The starting design is a 67-residue minibinder that rests two helices and the loops between them against thioredoxin, a small redox protein.

Target sequence: MKNIPVVEDHENILTLTDKNFQHQIRNRVVLVDFWAGWCVPCRMMAPVLNEIAGELSGNACVGKVDVEKYQGLAQRFRVRNIPTMVLFRNGKEVDRFVGVKTKEFLMSRISKAS

Starting binder: QLSKKELEKMAKVLVDEYGFSGYYGDPKIPLIPEEEWTKEQKEAQKKYIIEHPEEFEESYRIILALQ

Predicted complex (target, then binder):
């Protein structure tokens, strides 16, 4: 198994839980990453999401849902593969991306939703 | 477009080295850590990747480029 380090999330990344999820996505554009610590491709996406979070401005941000802790959220949004990133605009899903994606791809999609 | 050897290499790398062990392929395999999969589940995942390369080639390319 490739040894991909766990990196600390950028300060701008929202830690999403069953308690705060609806409030956090309600009035902005949020790219939500559904992930787990044991998931190597998810750990590969973490530094990419950190870069995105540091570069976003205005009404857009990145959030992360740990599917081991919040299986109900993963089920609610029918997440069956990780990483899966779901793009929300004002509380509504407008797009989703399964698997590993580039920073440029994700930034472009966030911009289009904003 | 990938040869048979290239497809087998991609599947082996994704499963054995990078732990594409979630539902990334066979939706019947649960979201559990790859080390908990049986040998049969790992081989089934590799077979699925070989049979559906279009679902994995972009991830594979990105993963190789990030190294």
């Amino acid at each position: 198994m490739k040894n991909i380090p766990v990196v600390e999330d950028h300060e701008n990344i929202l830690t999403l839980t069953d308690k705060n999820f609806q409030h956090q996505i309600r009035n902005r554009v949020v790219l939500v990453d559904f992930w787990a610590g044991w998931c190597v491709p998810c750990r590969m996406m973490a530094p990419v999401l950190n870069e995105i979070a540091g570069e976003l401005s205005g009404n857009a941000c990145v959030g992360k849902v740990d599917v081991e802790k919040y299986q109900g959220l993963a089920q609610r949004f029918r997440v069956r593969n990780i990483p899966t990133m779901v793009l929300f605009r004002n509380g509504k899903e407008v797009d989703r991306f399964v698997g590993v994606k580039t920073k440029e791809f994700l930034m472009s999609r966030i911009s289009k939703a904003s | 477009q990938l040869s048979k050897k290239e497809l087998e290499k991609m599947a082996k790398v994704l499963v054995d080295e990078y732990g594409f062990s979630g539902y990334y392929g066979d939706p019947k395999i649960p979201l559990i850590p790859e080390e908990e999969w049986t040998k049969e589940q790992k081989e089934a995942q590799k077979k699925y990747i070989i049979e559906h390369p279009e679902e994995f080639e972009e991830s594979y390319r990105i993963i190789l480029a990030l190294q």

Binder helix 1 sets Y18 against target K2, V40 and M44, while the loops cover target W38, P41 and R80. Helix 3 lies along target M44 and V100 to T102. All structures and outcomes here come from computation, with nothing measured in the lab. Each variant is built from and compared with the best design so far, called the reference.

## Variant 1: F20W/L31K

Problem: What do the loop mutations F20W/L31K do together?

Solution: The variant scores level with the reference. W20 keeps phenylalanine's contact with target P41 and adds V100, while K31 gives up leucine's packing against target W38 and R80. A gain and a loss may be cancelling.

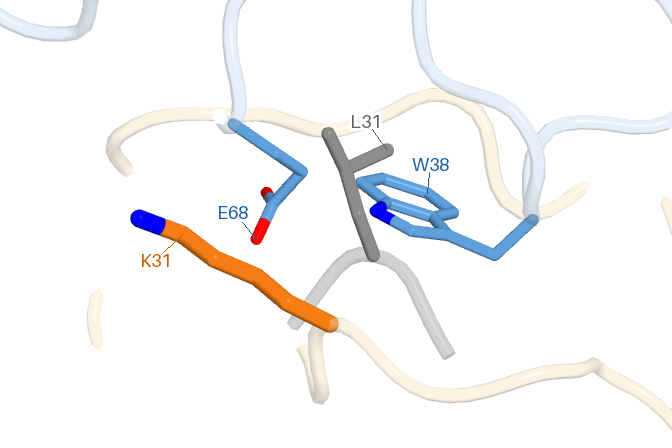
L31K near target W38 and E68, with the old binder overlaid on the new pose, the old side chain gray, the new one orange and target residues blue. Throughout, dashed lines are the polar contacts of just the one model drawn; the text follows the consensus of the predictions, so the two can differ.

## Variant 2: F20M

Problem: How does F20M, replacing a ring with a flexible chain, fare?

Solution: It ties. Methionine still meets target P41, suggesting that this contact does not require a ring. Binder L31 loses touch with target R80.

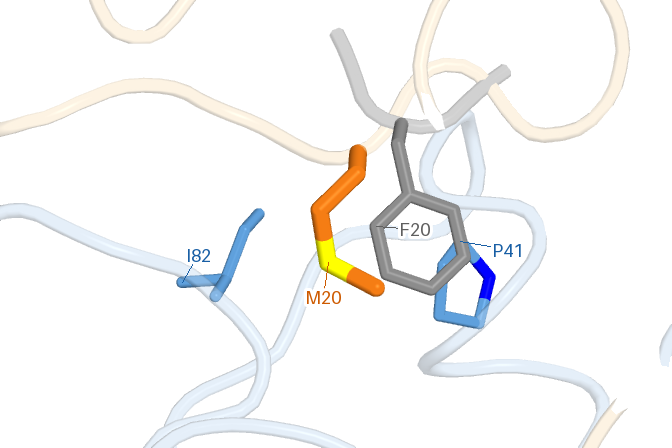
F20M beside target P41 and I82.

## Variant 3: Y18W

Problem: Does Y18W, a larger aromatic in helix 1, matter?

Solution: The score holds steady. Tryptophan retains target K2, V40 and M44 and also reaches I4, without evident benefit.

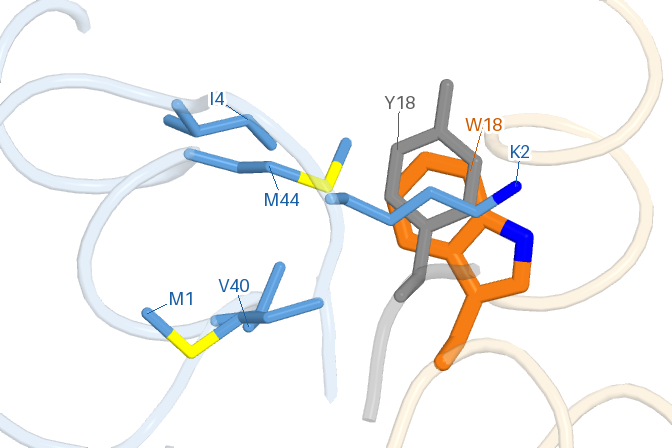
Y18W among target M1, K2, I4, V40 and M44.

## Variant 4: I63L

Problem: What happens when I63L moves a side-chain branch in helix 3?

Solution: It scores about the same. Leucine stays on target M44 and adds V100, so either hydrophobic shape seems to fit.

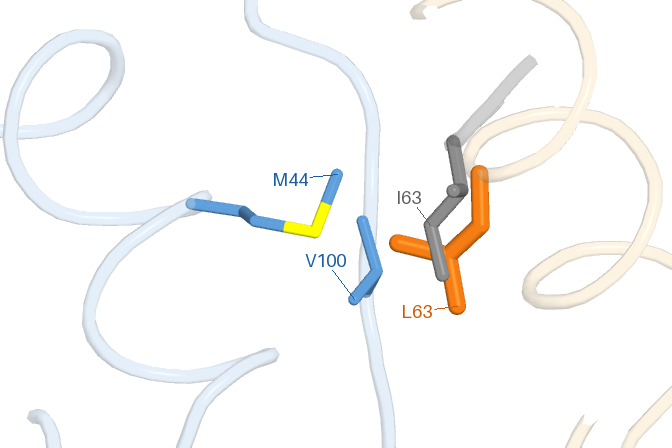
I63L with target M44 and V100.

## Variant 5: E58L

Problem: What follows when E58L removes a charge from helix 3?

Solution: The variant matches the reference. A salt bridge to target K101 gives way to packing against V100, K101 and T102. Binder Y18 and I62 lose contacts, possibly offsetting the new ones.

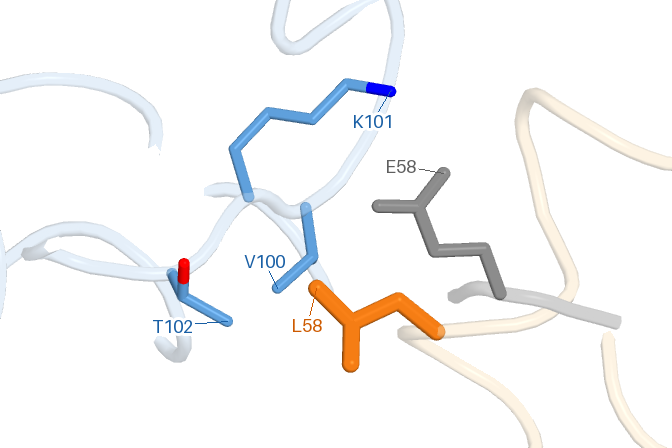
E58L alongside target V100, K101 and T102.

## Variant 6: L31D/L66I

Problem: How does L31D/L66I, changing a loop and helix 3, compare?

Solution: It scores below the reference, and its placement is uncertain. The leucines had met target W38 and R80 (from position 31) and M44 (from 66). A charge beside tryptophan or a branched shape beside methionine could be responsible.

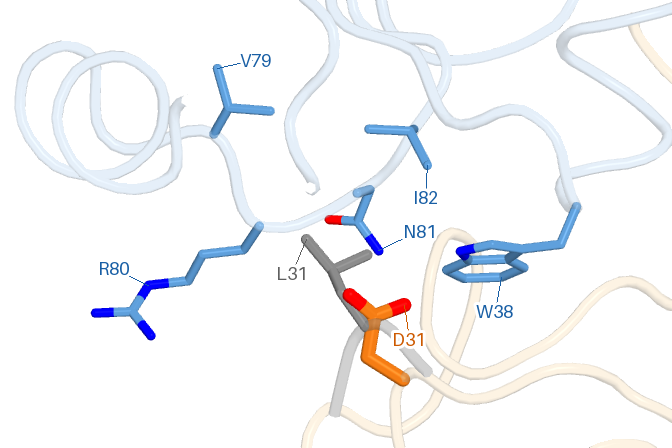
L31D with target W38 and V79 to I82.

## Variant 7: F20Y/I32M

Problem: What comes of the loop pair F20Y/I32M?

Solution: The result is a draw. Y20 keeps target P41, adds G99 and hydrogen bonds to the V100 backbone, while binder L31 loses target R80. Position 32 only grazes target W38 with either side chain.

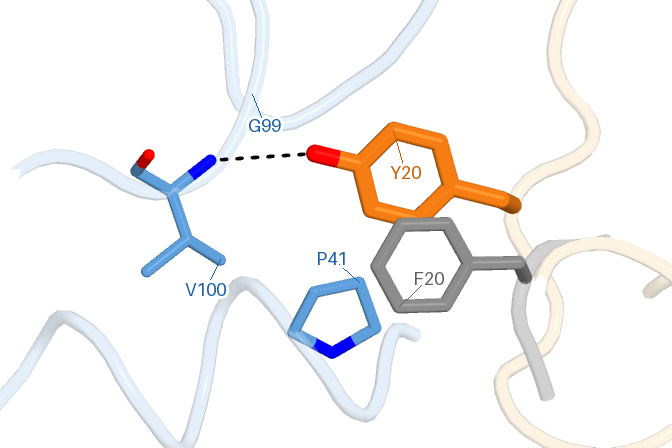
F20Y near target P41, G99 and V100.

## Variant 8: G25D/L66M

Problem: Where does G25D/L66M, in a loop and helix 3, land?

Solution: It scores above the reference and replaces it. D25 brushes target R80, where glycine had no lasting contact, and binder Y24 now rests on that arginine. M66 meets target M44, as leucine did. Charge attraction or methionine's flexibility may help, but the two are not separated.

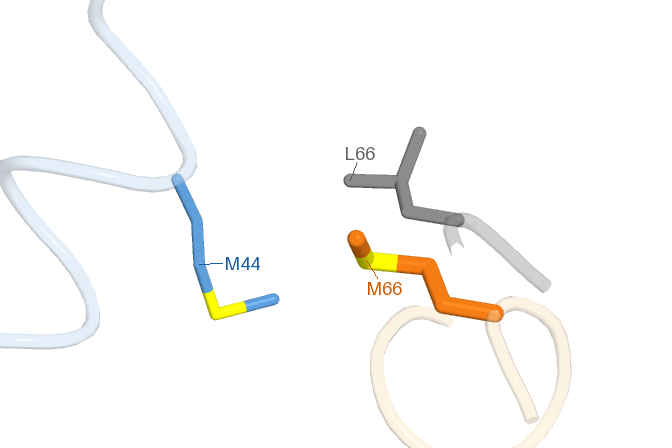
L66M beside target M44.

## Variant 9: G22F

Problem: What does added loop bulk from G22F do?

Solution: The score is essentially unchanged. Glycine skimmed target R80 and N81; phenylalanine settles against N81, but binder Y24 loses target R80, perhaps an even trade.

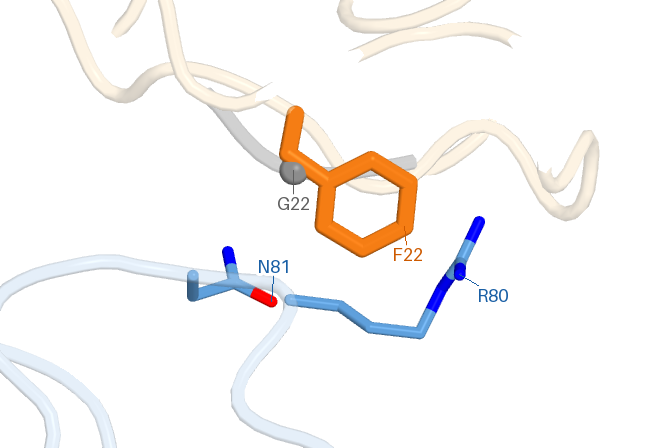
G22F next to target R80 and N81.

## Variant 10: E17V/P33V

Problem: How does E17V/P33V, placing valines in helix 1 and a loop, perform?

Solution: It falls below the reference. V17 only grazes target M1 and K2, where glutamate leaned on M1. V33 exchanges proline's packing against target W38 for a backbone hydrogen bond and reaches V67 and Q71. Binder E35 gains target W38, while Y24 loses target R80. Either mutation could cause the drop.

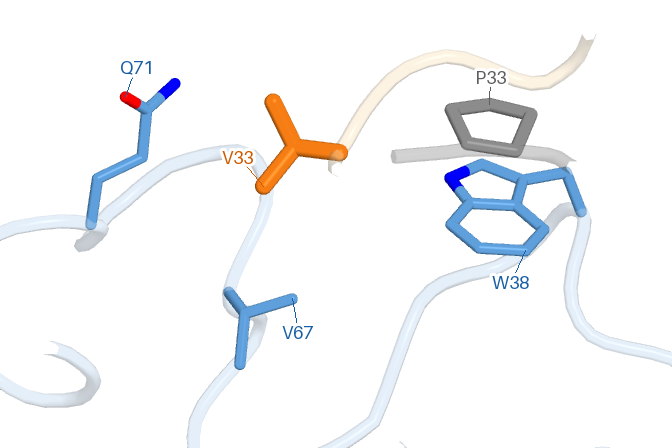
P33V with target W38, V67 and Q71, the old binder overlaid on the new pose.

## Variant 11: L31G/P33D

Problem: What is the effect of L31G/P33D in the loop?

Solution: This pair scores below the reference, with no reliable pose. Previously L31 lay against target N81 and I82, and P33 against W38. Removing both nonpolar side chains plausibly leaves that patch poorly covered.

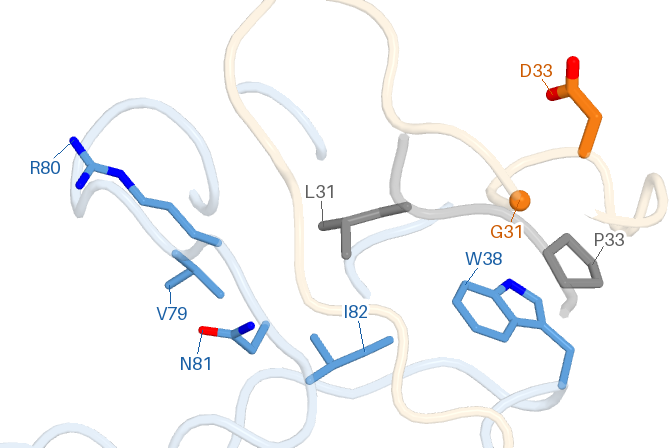
L31G/P33D overlaid on the earlier pose, with target W38 and V79 to I82.

## Variant 12: F20W

Problem: How does F20W behave alone?

Solution: It scores above the reference and is carried forward. The larger ring spans target P41 and V100, where phenylalanine met only P41, probably burying more nonpolar surface. Binder E17 and L31 gain target K2 and W38 respectively, though Y24 loses target R80. In variant 1, L31K or the different background may have masked the benefit.

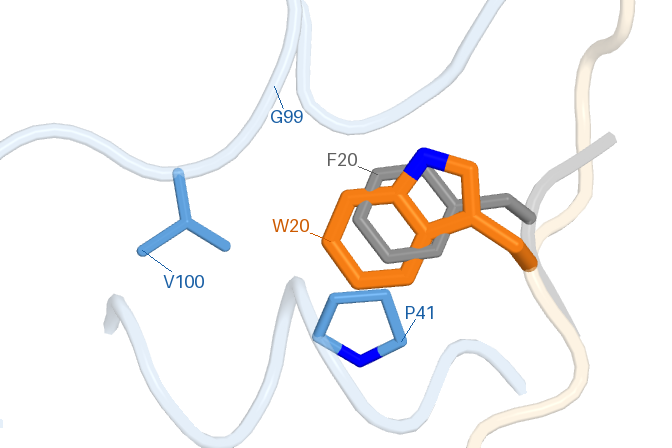
F20W with target P41, G99 and V100.

## Variant 13: Y23E/I32T

Problem: What if Y23E/I32T makes the loop more polar?

Solution: The score drops below the reference. E23 presses on target R80, which tyrosine merely brushed, and position 32 still skims target W38. Elsewhere, binder E17 and I63 lose packing with target K2 and V100 respectively. The mutated residues' own contacts do not explain the decline.

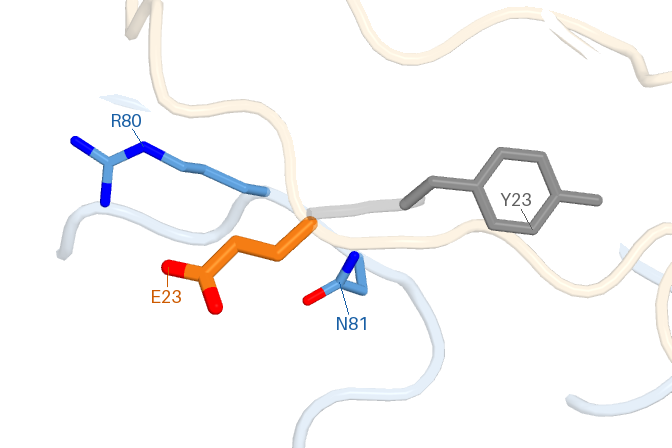
Y23E near target R80 and N81.

## Variant 14: D25E

Problem: Does lengthening a loop acid with D25E change anything?

Solution: It scores on a par with the reference. The faint contact with target R80 disappears, suggesting it contributes little in this design.

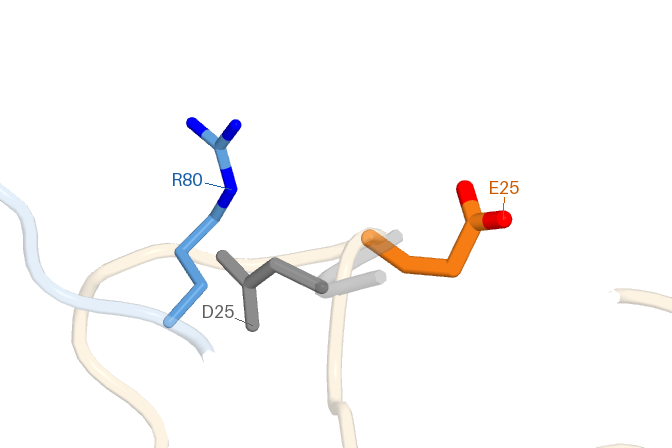
D25E with target R80.

## Variant 15: E17N

Problem: How does E17N, a shorter, neutral residue in helix 1, fare?

Solution: It comes in below the reference. The backbone hydrogen bond to target K2 survives, but the salt bridge and packing with that lysine vanish. Glutamate's charge and reach probably matter, which also fits variant 10.

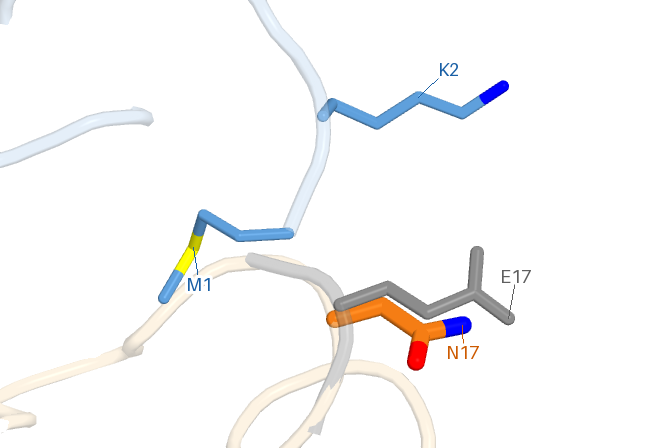
E17N beside target M1 and K2.

## Variant 16: W37R

Problem: What happens when W37R swaps a loop aromatic for a positive charge?

Solution: The variant scores far above the reference and takes its place. Binder W37 had no stable target contact, and R37 only grazes target W38, too little to explain the gain. Binder Y24, however, now packs against target R80 and forms a backbone-to-backbone hydrogen bond with it, so the loop may be settling differently.

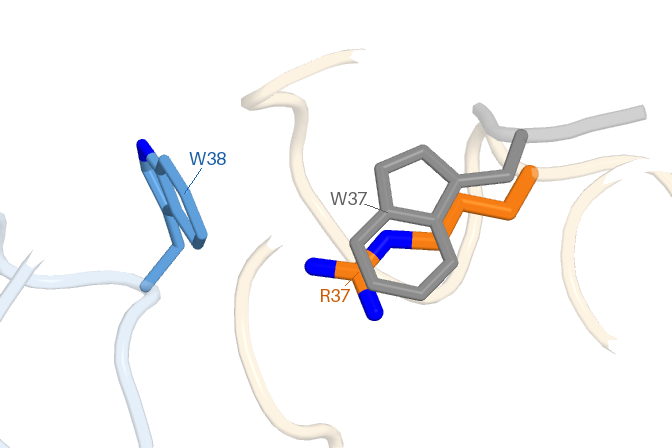
W37R near target W38.

## Variant 17: S59F

Problem: What does S59F, a larger side chain in helix 3, bring?

Solution: It scores far below the reference and cannot be placed reliably. Serine had hydrogen bonded to the backbone of target V100. Phenylalanine lacks the hydroxyl and probably crowds this close approach.

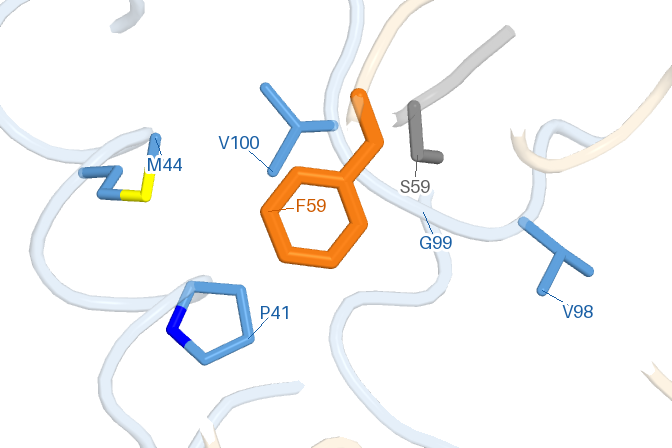
S59F with target P41, M44, V98, G99 and V100.

## The resulting design

The best design is variant 16, which carries F20W/G25D/W37R/L66M and scores far above the start, with a confidently predicted interface.

Final binder: QLSKKELEKMAKVLVDEYGWSGYYDDPKIPLIPEEERTKEQKEAQKKYIIEHPEEFEESYRIILAMQ

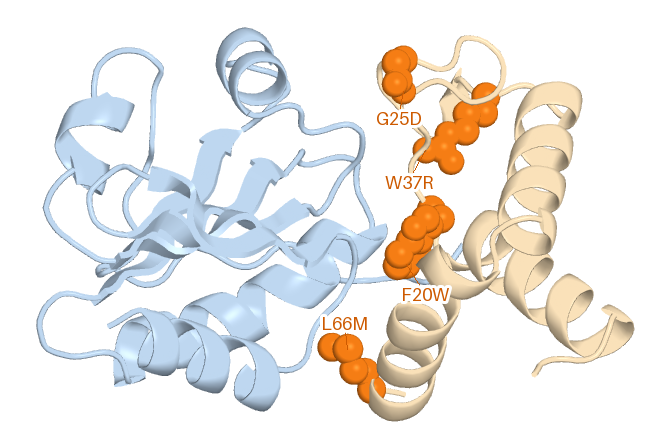
The final complex, with the target pale blue, the binder pale orange and the side chains of F20W/G25D/W37R/L66M as orange spheres.

## What thioredoxin wants

The predictions favor nonpolar cover across the site: tryptophan at binder position 20 over target P41 and V100, L31 and P33 around target W38, an aromatic at 18 beside target M44, and hydrophobic residues at 62, 63 and 66 along target V100 and M44.

Around that core, they favor glutamate at 17 near target K2 and a small serine at 59 bonding to the target V100 backbone. In the final model, binder Y23, Y24 and D25 gather around target R80, with D25 forming a salt bridge. Arginine is strongly preferred to tryptophan at 37, apparently through an indirect effect.

The predictions argue against bulk at 59 and against losing the acid at 17. Stripping nonpolar side chains from 31 and 33 also looks risky, though that evidence comes only from paired mutations. Extra contacts alone, as with Y18W or I63L, need not improve predicted binding.